A proline on a helix, with a leucine on either side, is the landmark of the surface we are looking at today. It belongs to our target, a class I SAM-dependent methyltransferase from Exiguobacterium, and our binder is a nanobody. Every structure and every change in binding here comes from a prediction model, with nothing measured at the bench.

Here is the target: MHEQVTKKAARLDSLQRMPAEEVLSYLSLAPDDHVLDLGAGTGYLSLPLAPLVTRVFAADHDQSILDYLETKALKLGLTNVSPLLADFRKLPLANGTIDKTVASISLHEVSPLHDALTEIYRTLKPGGRFLCLELEKQATARGPRVTANEMEQSMRASGFNILEIVHPDSTIANQPVYIIIAKKEA

And here is the starting nanobody: QVQLVESGGGVVQPGRSLRLSCAASGSFSGLYAMGWYRQAPGKQRELVASILTKLSRENYADSVKGRFTISRDNSKNTMYLQMNSLKPEDTAVYYCYALSLKYLNGNLESIYNYWGQGTQVTVSS

The two are predicted to dock like this:
């Protein structure tokens, strides 16, 4: 177990990423928040979120990565990270239970994208916020990508109001990113 | 290393105000968050208010929203908690805290928690 998870986990942990606090700065976090991290991986956002909020649901489709994340959270002294094995198109969460959702480099591979966006919208409380962080679509990019414009339109079609679209100087995997912050109407 | 010292606690009647101070020795540089926890007798320590240092964004527990205000004075390395409209249920030991995140190769390796010794706040008639 540890050898295979450690190899994949080590690759994810070695990935160059912009500081999590810069990403999280675009949310209005509160100590009482319940936060969903959709595509939590090894905890890039989940782990820095945990000391600021009541609960982090760390969702991923890979149980072995969630086991690694949980072990890492315990080593860091975090007791409020809840691993959630999930298909992003059908989340095991009730309607209107989440205050804030973040998705970092996770939605570009979901097909169809609108199913995941519908589930994010459904699980958010009225007035809840959603932050989407994705790699820019570049001519030299490998793998599927969703442009900021395509993501914005998909989010609007799913019922979100777009609050802000940011193209920061910071990078992930030494590639440009965009951040979209959206809100579910109160 | 950062050392935190609270002051400003005391005994007050309901409806009155107190201002807690947290003086830091050392540098606030590299800190991720600062804030206040409290612990009432027989209860678990709970987060009351925090501030993300890079954004100066304030976060409050629902039980204190509208009554408490957190602030910083970077020139004095001091953080404050203004507590208005105090209630008996606010009775607790209040702890200043600070969080530092240590990354190695972009990966979160350690979370450092710094705690003050606590200052007693008692709200009673």
């Amino acid at each position: 177990m540890h050898e295979q998870v450690t190899k994949k986990a080590a690759r994810l942990d070695s990935l160059q990423r912009m500081p999590a606090e810069e990403v999280l700065s675009y949310l209005s976090l509160a100590p009482d928040d319940h936060v969903l991290d959709l595509g939590a991986g090894t905890g890039y956002l989940s782990l820095p979120l945990a000391p600021l909020v009541t609960r982090v649901f760390a969702a991923d489709h890979d149980q072995s990565i969630l086991d690694y994340l949980e072990t890492k959270a315990l080593k860091l002294g975090l007791t409020n990270v809840s691993p959630l094995l999930a298909d992003f198109r059908k989340l095991p969460l009730a309607n209107g239970t989440i205050d804030k959702t973040v998705a970092s480099i996770s939605l570009h591979e979901v097909s169809p994208l609108h199913d995941a966006l519908t589930e994010i919208y459904r699980t958010l409380k009225p007035g809840g916020r959603f932050l989407c962080l994705e790699l820019e679509k570049q001519a030299t990019a490998r793998g599927p990508r969703v442009t900021a414009n395509e993501m914005e339109q998909s989010m609007r079609a799913s019922g979100f109001n777009i609050l802000e679209i940011v193209h920061p100087d910071s990078t992930i995997a030494n590639q440009p990113v965009y951040i979209i912050i959206a809100k579910k109407e109160a | 290393q950062v050392q935190l010292v609270e002051s400003g606690g005391g005994v007050v009647q309901p409806g009155r105000s107190l201002r807690l101070s947290c003086a830091a020795s050392g540098s606030f540089s590299g800190l991720y968050a600062m804030g206040w926890y409290r612990q009432a007798p027989g209860k678990q320590r709970e987060l009351v208010a925090s501030i993300l240092t890079k954004l100066s964004r304030e976060n409050y527990a629902d039980s204190v929203k509208g009554r408490f205000t957190i602030s910083r004075d970077n020139s004095k390395n001091t953080m404050y908690l203004q507590m208005n409209s105090l209630k008996p249920e606010d009775t607790a030991v209040y702890y200043c805290y600070a969080l530092s995140l240590k990354y190695l190769n972009g990966n979160l390796e350690s979370i450092y928690n710094y705690w003050g010794q606590g200052t007693q706040v008692t709200v009673s008639s």

Numbering runs sequentially along each chain, without an antibody scheme. Our landmark is the target's Pro48. The nanobody's CDR1 lies beside it, CDR2 faces the target's Glu21 and Ser25, and CDR3 reaches toward its Asp13 and Leu76. Each step makes substitutions in the best nanobody so far, which we call the parent.

Should we make p.Tyr32Arg/p.Ile111Phe, predicted recognition of the target deteriorates sharply. In the parent, Tyr32 of CDR1 rests against the target's Glu21 and Leu52 and hydrogen-bonds to the Pro48 backbone, while Ile111 of CDR3 lies on the target's Leu76 and Leu78. The variant cannot be placed reliably, so either substitution could be responsible.

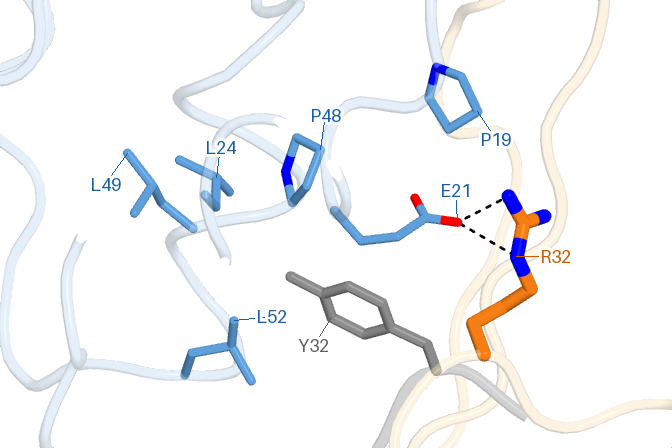
Here is p.Tyr32Arg near the target's Glu21, Pro48 and Leu52, with the old side chain gray, the new one orange and target residues blue. Dashes in these pictures mark polar contacts in a single prediction; the text follows the consensus of the predictions, so the two can differ.

Once p.Leu52Tyr/p.Leu101Arg is considered, binding is expected to fall far below the parent's. The nanobody's Leu52, in CDR2, meets the target's own Leu52, and Leu101 in CDR3 only grazes Pro48. Again no trustworthy complex emerges. Extra bulk or charge may sit poorly on this nonpolar patch.

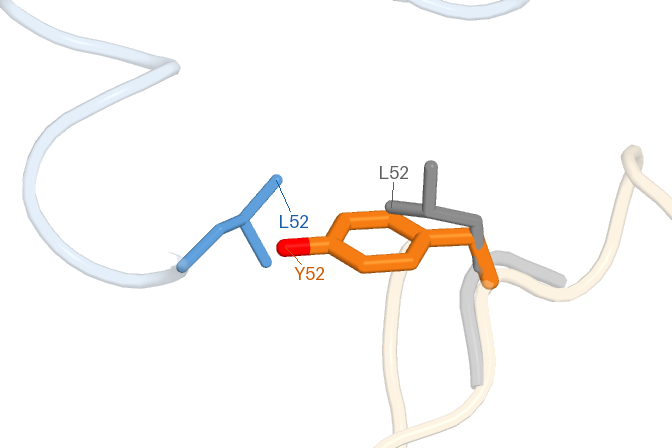
The p.Leu52Tyr variant is laid onto the parent's pose, beside the target's Leu52.

With p.Asn107Trp, the nanobody's modelled hold loosens. Asn107 in CDR3 leans on the target's Asp13 and hydrogen-bonds to Lys72. Tryptophan leaves the placement uncertain, which suggests that a large ring is a poor replacement for a small amide between charged neighbours.

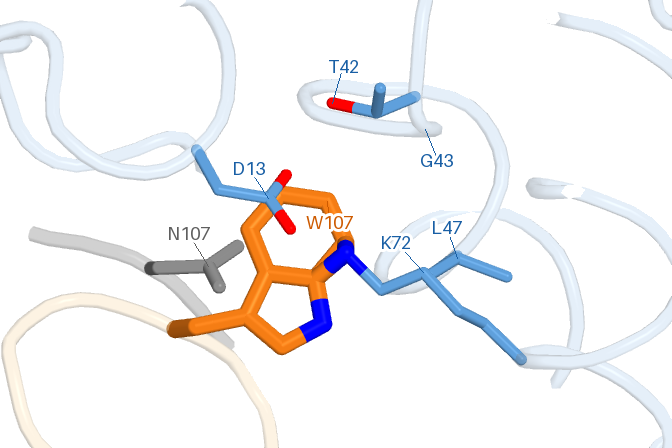
We see p.Asn107Trp with the target's Asp13, Leu47 and Lys72.

Our model estimates that p.Glu109Gln boosts binding. This CDR3 position only brushes the target's Leu76, before and after, so contacts do not explain the gain. Shedding a negative charge near a rather acidic surface might help. The variant becomes the parent.

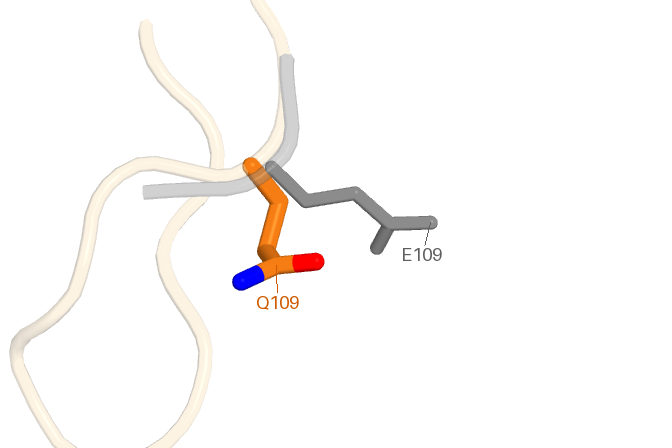
This is p.Glu109Gln, with no target residue near enough to draw.

Relative to that parent, p.Gly30Ser/p.Leu55Phe makes a better predicted binder. Position 30 in CDR1 has no lasting contact either way. In CDR2, Leu55 lies on the target's Glu21 and Ser25, and phenylalanine extends to Glu22 too. A ring plausibly covers more of that helix, though the serine may also contribute. We keep both.

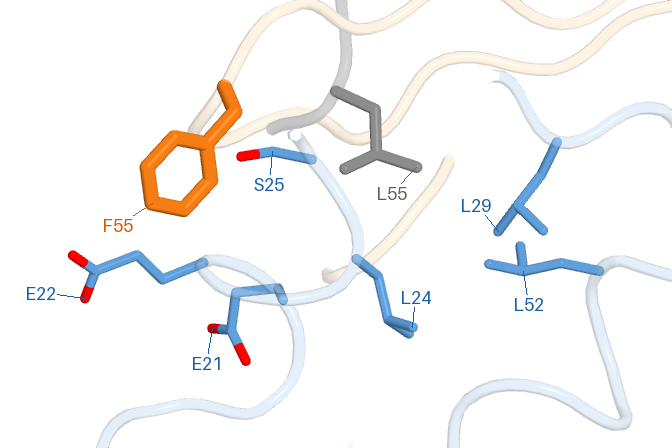
Here p.Leu55Phe appears with the target's Glu21, Glu22 and Ser25.

The p.Asn107Asp/p.Leu108Ile variant is predicted to bind less tightly than the parent. By now, Asn107 hydrogen-bonds to the backbone of the target's Asp13. Aspartate forms a salt bridge with Lys72, but loses that bond and brings its charge close to Asp13's. Next door, isoleucine keeps Leu108's contacts with the target's Leu47 and Leu76 and adds Pro48. Repulsion is a plausible cost, but the substitutions are not separated.

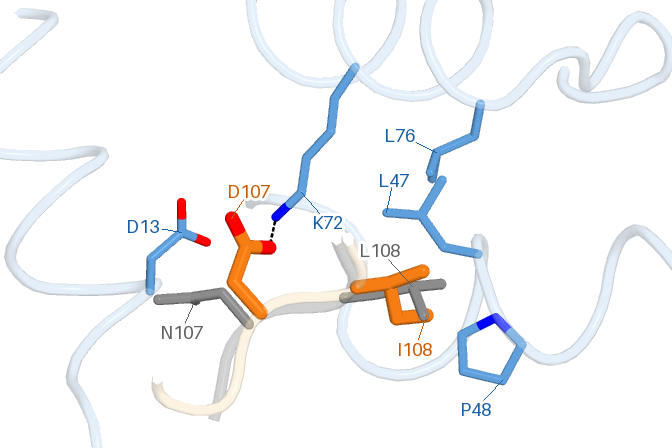
We see p.Asn107Asp/p.Leu108Ile among the target's Asp13, Leu47, Lys72 and Leu76.

Should we introduce p.Leu99Phe, modelled recognition deteriorates. Leucine and phenylalanine at this CDR3 position both sit against the target's Pro51. The larger ring finds no new partner and may simply fit less well.

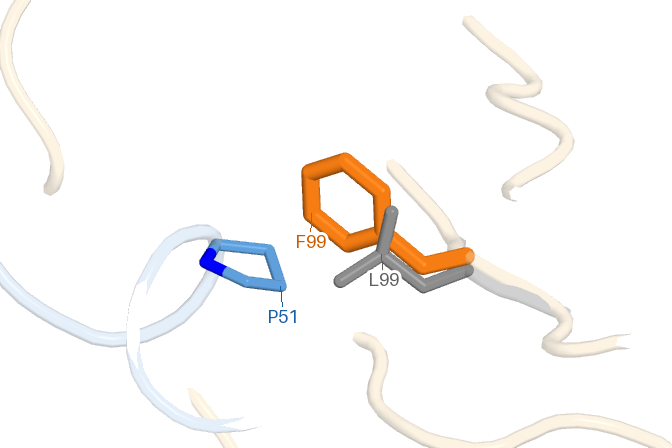
This view shows p.Leu99Phe and the target's Pro51.

Once we consider p.Phe55Leu/p.Arg57Ile, binding is expected to decrease. Leucine keeps the target's Ser25 but gives up Glu21 and Glu22. Arg57 in CDR2 hydrogen-bonds to the Ser25 backbone, whereas isoleucine merely skims Leu29. The nanobody shifts, with its Asn59 moving from the target's Leu29 to Pro31 and CDR3 picking up contacts with Pro48 and Arg17. These apparently do not compensate.

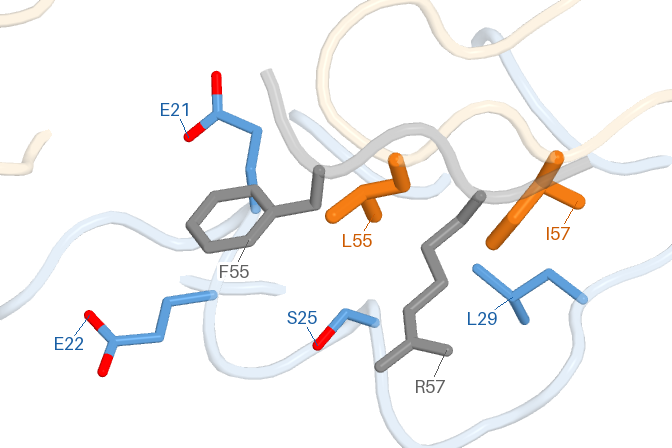
Here is p.Phe55Leu/p.Arg57Ile with the target's Glu21, Glu22, Ser25 and Leu29.

With p.Leu52Ser/p.Asn107Leu, the predicted hold loosens greatly. Serine scarcely reaches the target's Leu52. Leucine at 107 still touches Asp13, but its side chain cannot hydrogen-bond, and the nanobody's Asn59 also stops resting on the target's Leu29. We seem to pay for lost nonpolar contact, lost polar contact, or both.

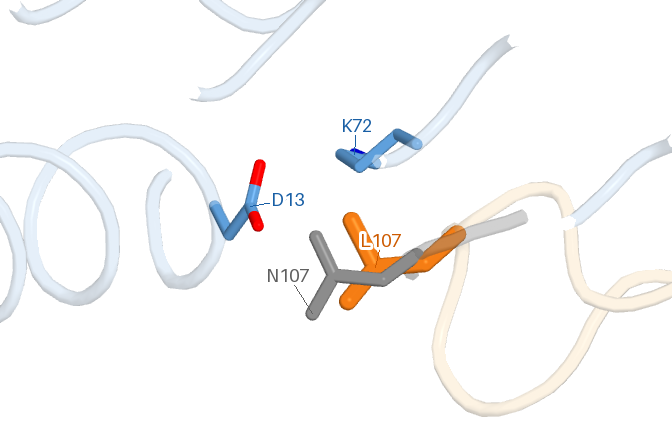
We see p.Asn107Leu beside the target's Asp13 and Lys72.

The model estimates that p.Tyr32Arg/p.Leu108Phe greatly diminishes binding, and it finds no convincing placement. The substitutions replace the tyrosine bonded to the target's Pro48 and the leucine lying on its Leu47 and Leu76. Arginine at 32 has now accompanied the same result twice, which casts suspicion on it without clearing the phenylalanine.

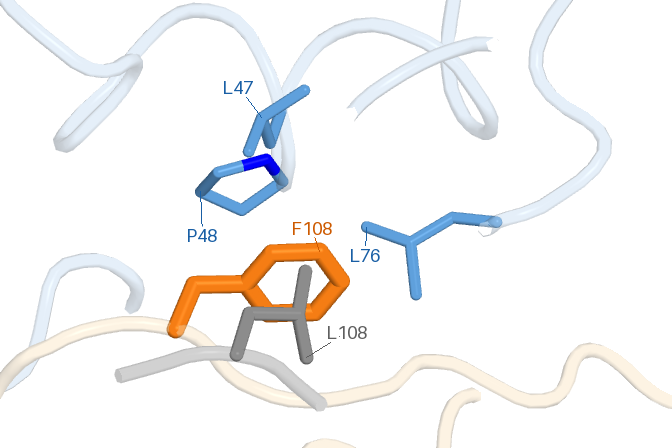
This is p.Leu108Phe near the target's Leu47, Pro48 and Leu76.

Compared with the parent, p.Arg57Val/p.Tyr103Thr gives a better predicted binder. Valine stays against the target's Ser25 without arginine's hydrogen bond, so that bond appears dispensable. In CDR3, threonine gives up Tyr103's faint contacts with the target's Ala20 and Pro48. Meanwhile, the nanobody's Asn105 pairs backbone to backbone with the target's Arg17, and Asn107 gains hydrogen bonds to Arg17 and the Leu15 backbone. Perhaps the smaller side chains let the loop settle. Both are carried forward.

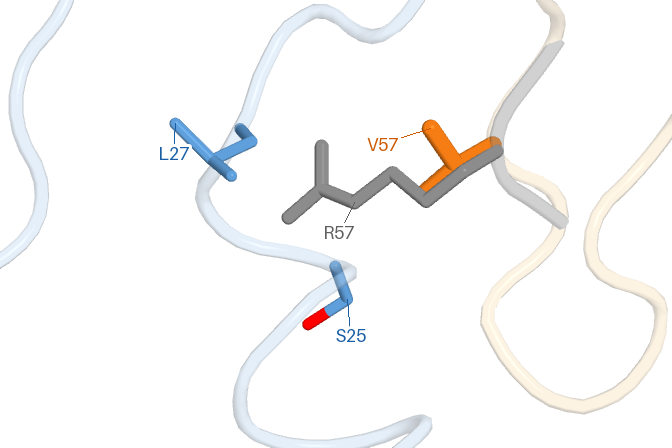
Here p.Arg57Val appears with the target's Ser25 and Leu27.

The p.Tyr32Gln/p.Val57Ile variant is expected to bind far less tightly. Glutamine loses tyrosine's hydrogen bond and its contacts with the target's Pro48 and Leu52, barely reaching Glu21. Isoleucine, although larger than valine, only grazes Ser25, and the nanobody's Asn59 again trades the target's Leu29 for Pro31. Losing the ring looks like the larger cost, but that is an inference.

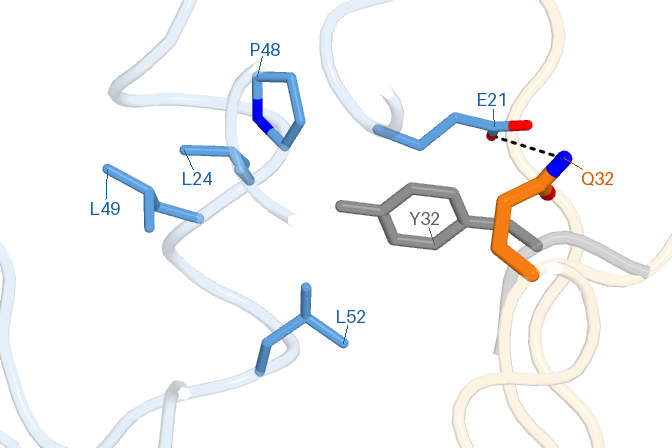
We see p.Tyr32Gln among the target's Glu21, Pro48 and Leu52.

Should we make p.Thr53Val/p.Phe55Tyr, predicted recognition improves. Position 53 in CDR2 makes no persistent target contact, and tyrosine covers the same Glu21, Glu22 and Ser25 as phenylalanine. The nanobody's Asn59 even loses a hydrogen bond to the target's Leu29 backbone, so contacts leave the gain unexplained. A hydroxyl may suit these polar surroundings, or valine may steady the loop. This is our new parent.

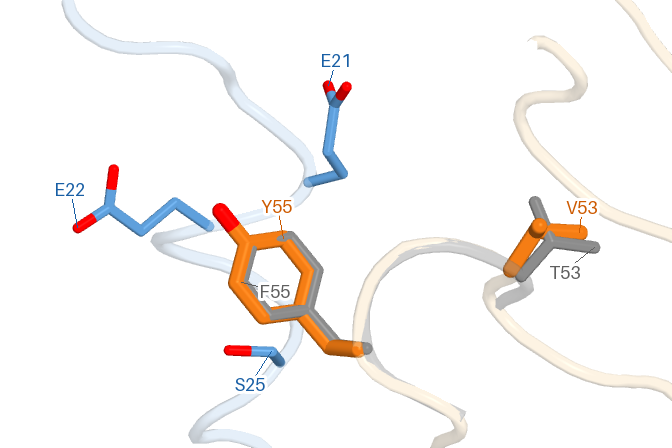
This view shows p.Thr53Val/p.Phe55Tyr with the target's Glu21, Glu22 and Ser25.

Once p.Leu52Asp/p.Gln109Ile is considered, binding is expected to drop steeply. In this parent, the nanobody's Leu52 lies on the target's Glu21 and Ser25. Aspartate hardly touches Glu21 and shares its charge. Tyr32 also stops resting on the target's Pro48, although Asn59 regains its hydrogen bond. Position 109 still just brushes the target's Leu76, making aspartate the likelier cause.

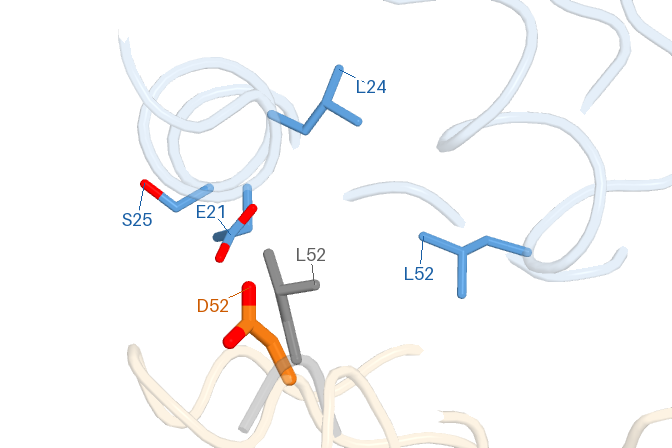
Here is p.Leu52Asp near the target's Glu21, Ser25 and Leu52.

With p.Tyr32Phe/p.Tyr55Leu, the computed hold loosens markedly. Phenylalanine keeps the target's Glu21 and Leu52 but, lacking a hydroxyl, loses the hydrogen bond to Pro48 and the contact with it. Leucine at 55 only skims Glu21, Glu22 and Ser25, and the nanobody's Leu52 comes away from Glu21. Both the hydroxyl at 32 and the ring at 55 may matter.

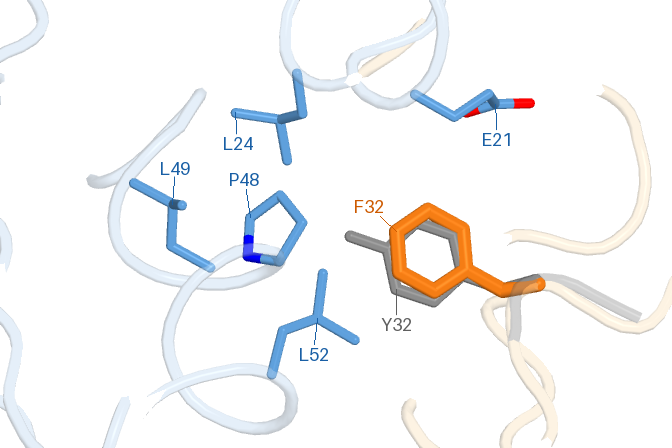
We see p.Tyr32Phe with the target's Glu21, Pro48 and Leu52.

Our model estimates that p.Tyr55Phe/p.Leu101Tyr diminishes binding. Position 55 keeps its partners. Where Leu101 only grazes the target's Pro48, tyrosine presses against it and hydrogen-bonds to its backbone. But the nanobody's Tyr32 no longer rests on that proline, and its Leu52 leaves the target's Glu21 and Ser25. The new ring may displace better contacts, or the hydroxyl at 55 may be missed.

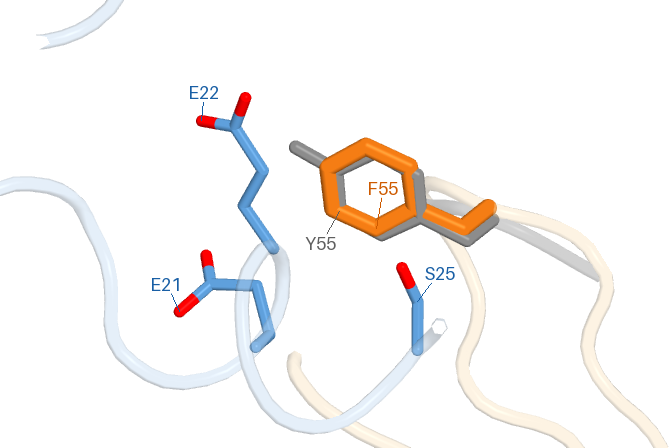
This is p.Tyr55Phe beside the target's Glu21, Glu22 and Ser25.

The best design overall therefore carries p.Gly30Ser/p.Thr53Val/p.Leu55Tyr/p.Arg57Val/p.Tyr103Thr/p.Glu109Gln. It is predicted to bind far better than the starting nanobody, with a confidently modelled interface.

Here is its sequence: QVQLVESGGGVVQPGRSLRLSCAASGSFSSLYAMGWYRQAPGKQRELVASILVKYSVENYADSVKGRFTISRDNSKNTMYLQMNSLKPEDTAVYYCYALSLKTLNGNLQSIYNYWGQGTQVTVSS

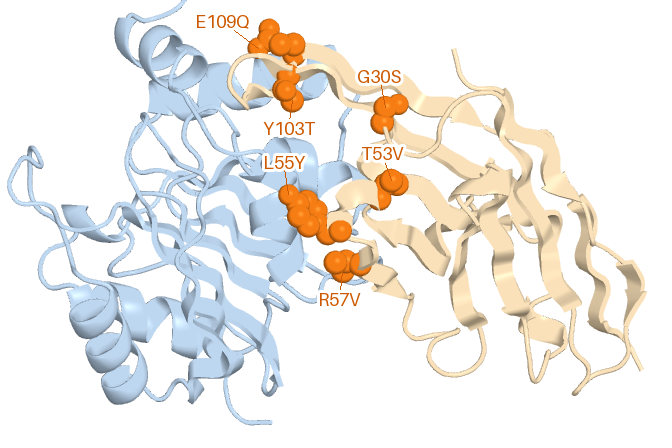
The whole final complex shows the target in pale blue, the nanobody in pale orange and the side chains that differ from the start as orange spheres.

So what does this target want? The predictions favor tyrosine at the nanobody's position 32, with a ring against the target's Glu21, Pro48 and Leu52 and a hydroxyl to reach the Pro48 backbone. In CDR2, they favor leucine at 52, an aromatic ring at 55, preferably tyrosine, and a compact valine at 57, all along the helix bearing Glu21 and Ser25. In CDR3, they favor asparagine at 107, hydrogen-bonding around the target's Asp13, Leu15 and Arg17, and neutral glutamine over glutamate at 109. Aliphatic side chains at 99, 108 and 111 cover the target's Pro51, Leu47, Leu76 and Leu78.

The predictions discourage large rings at the nanobody's 99 and 107, each tested alone. Less certainly, because the evidence comes from paired substitutions, they discourage replacing its Tyr32 or Leu52, adding bulk at 101, and placing acids beside the target's Asp13 or Glu21. Above all, they favor leaving the contacts around Pro48 intact, since a new bond there need not repay what is lost around it.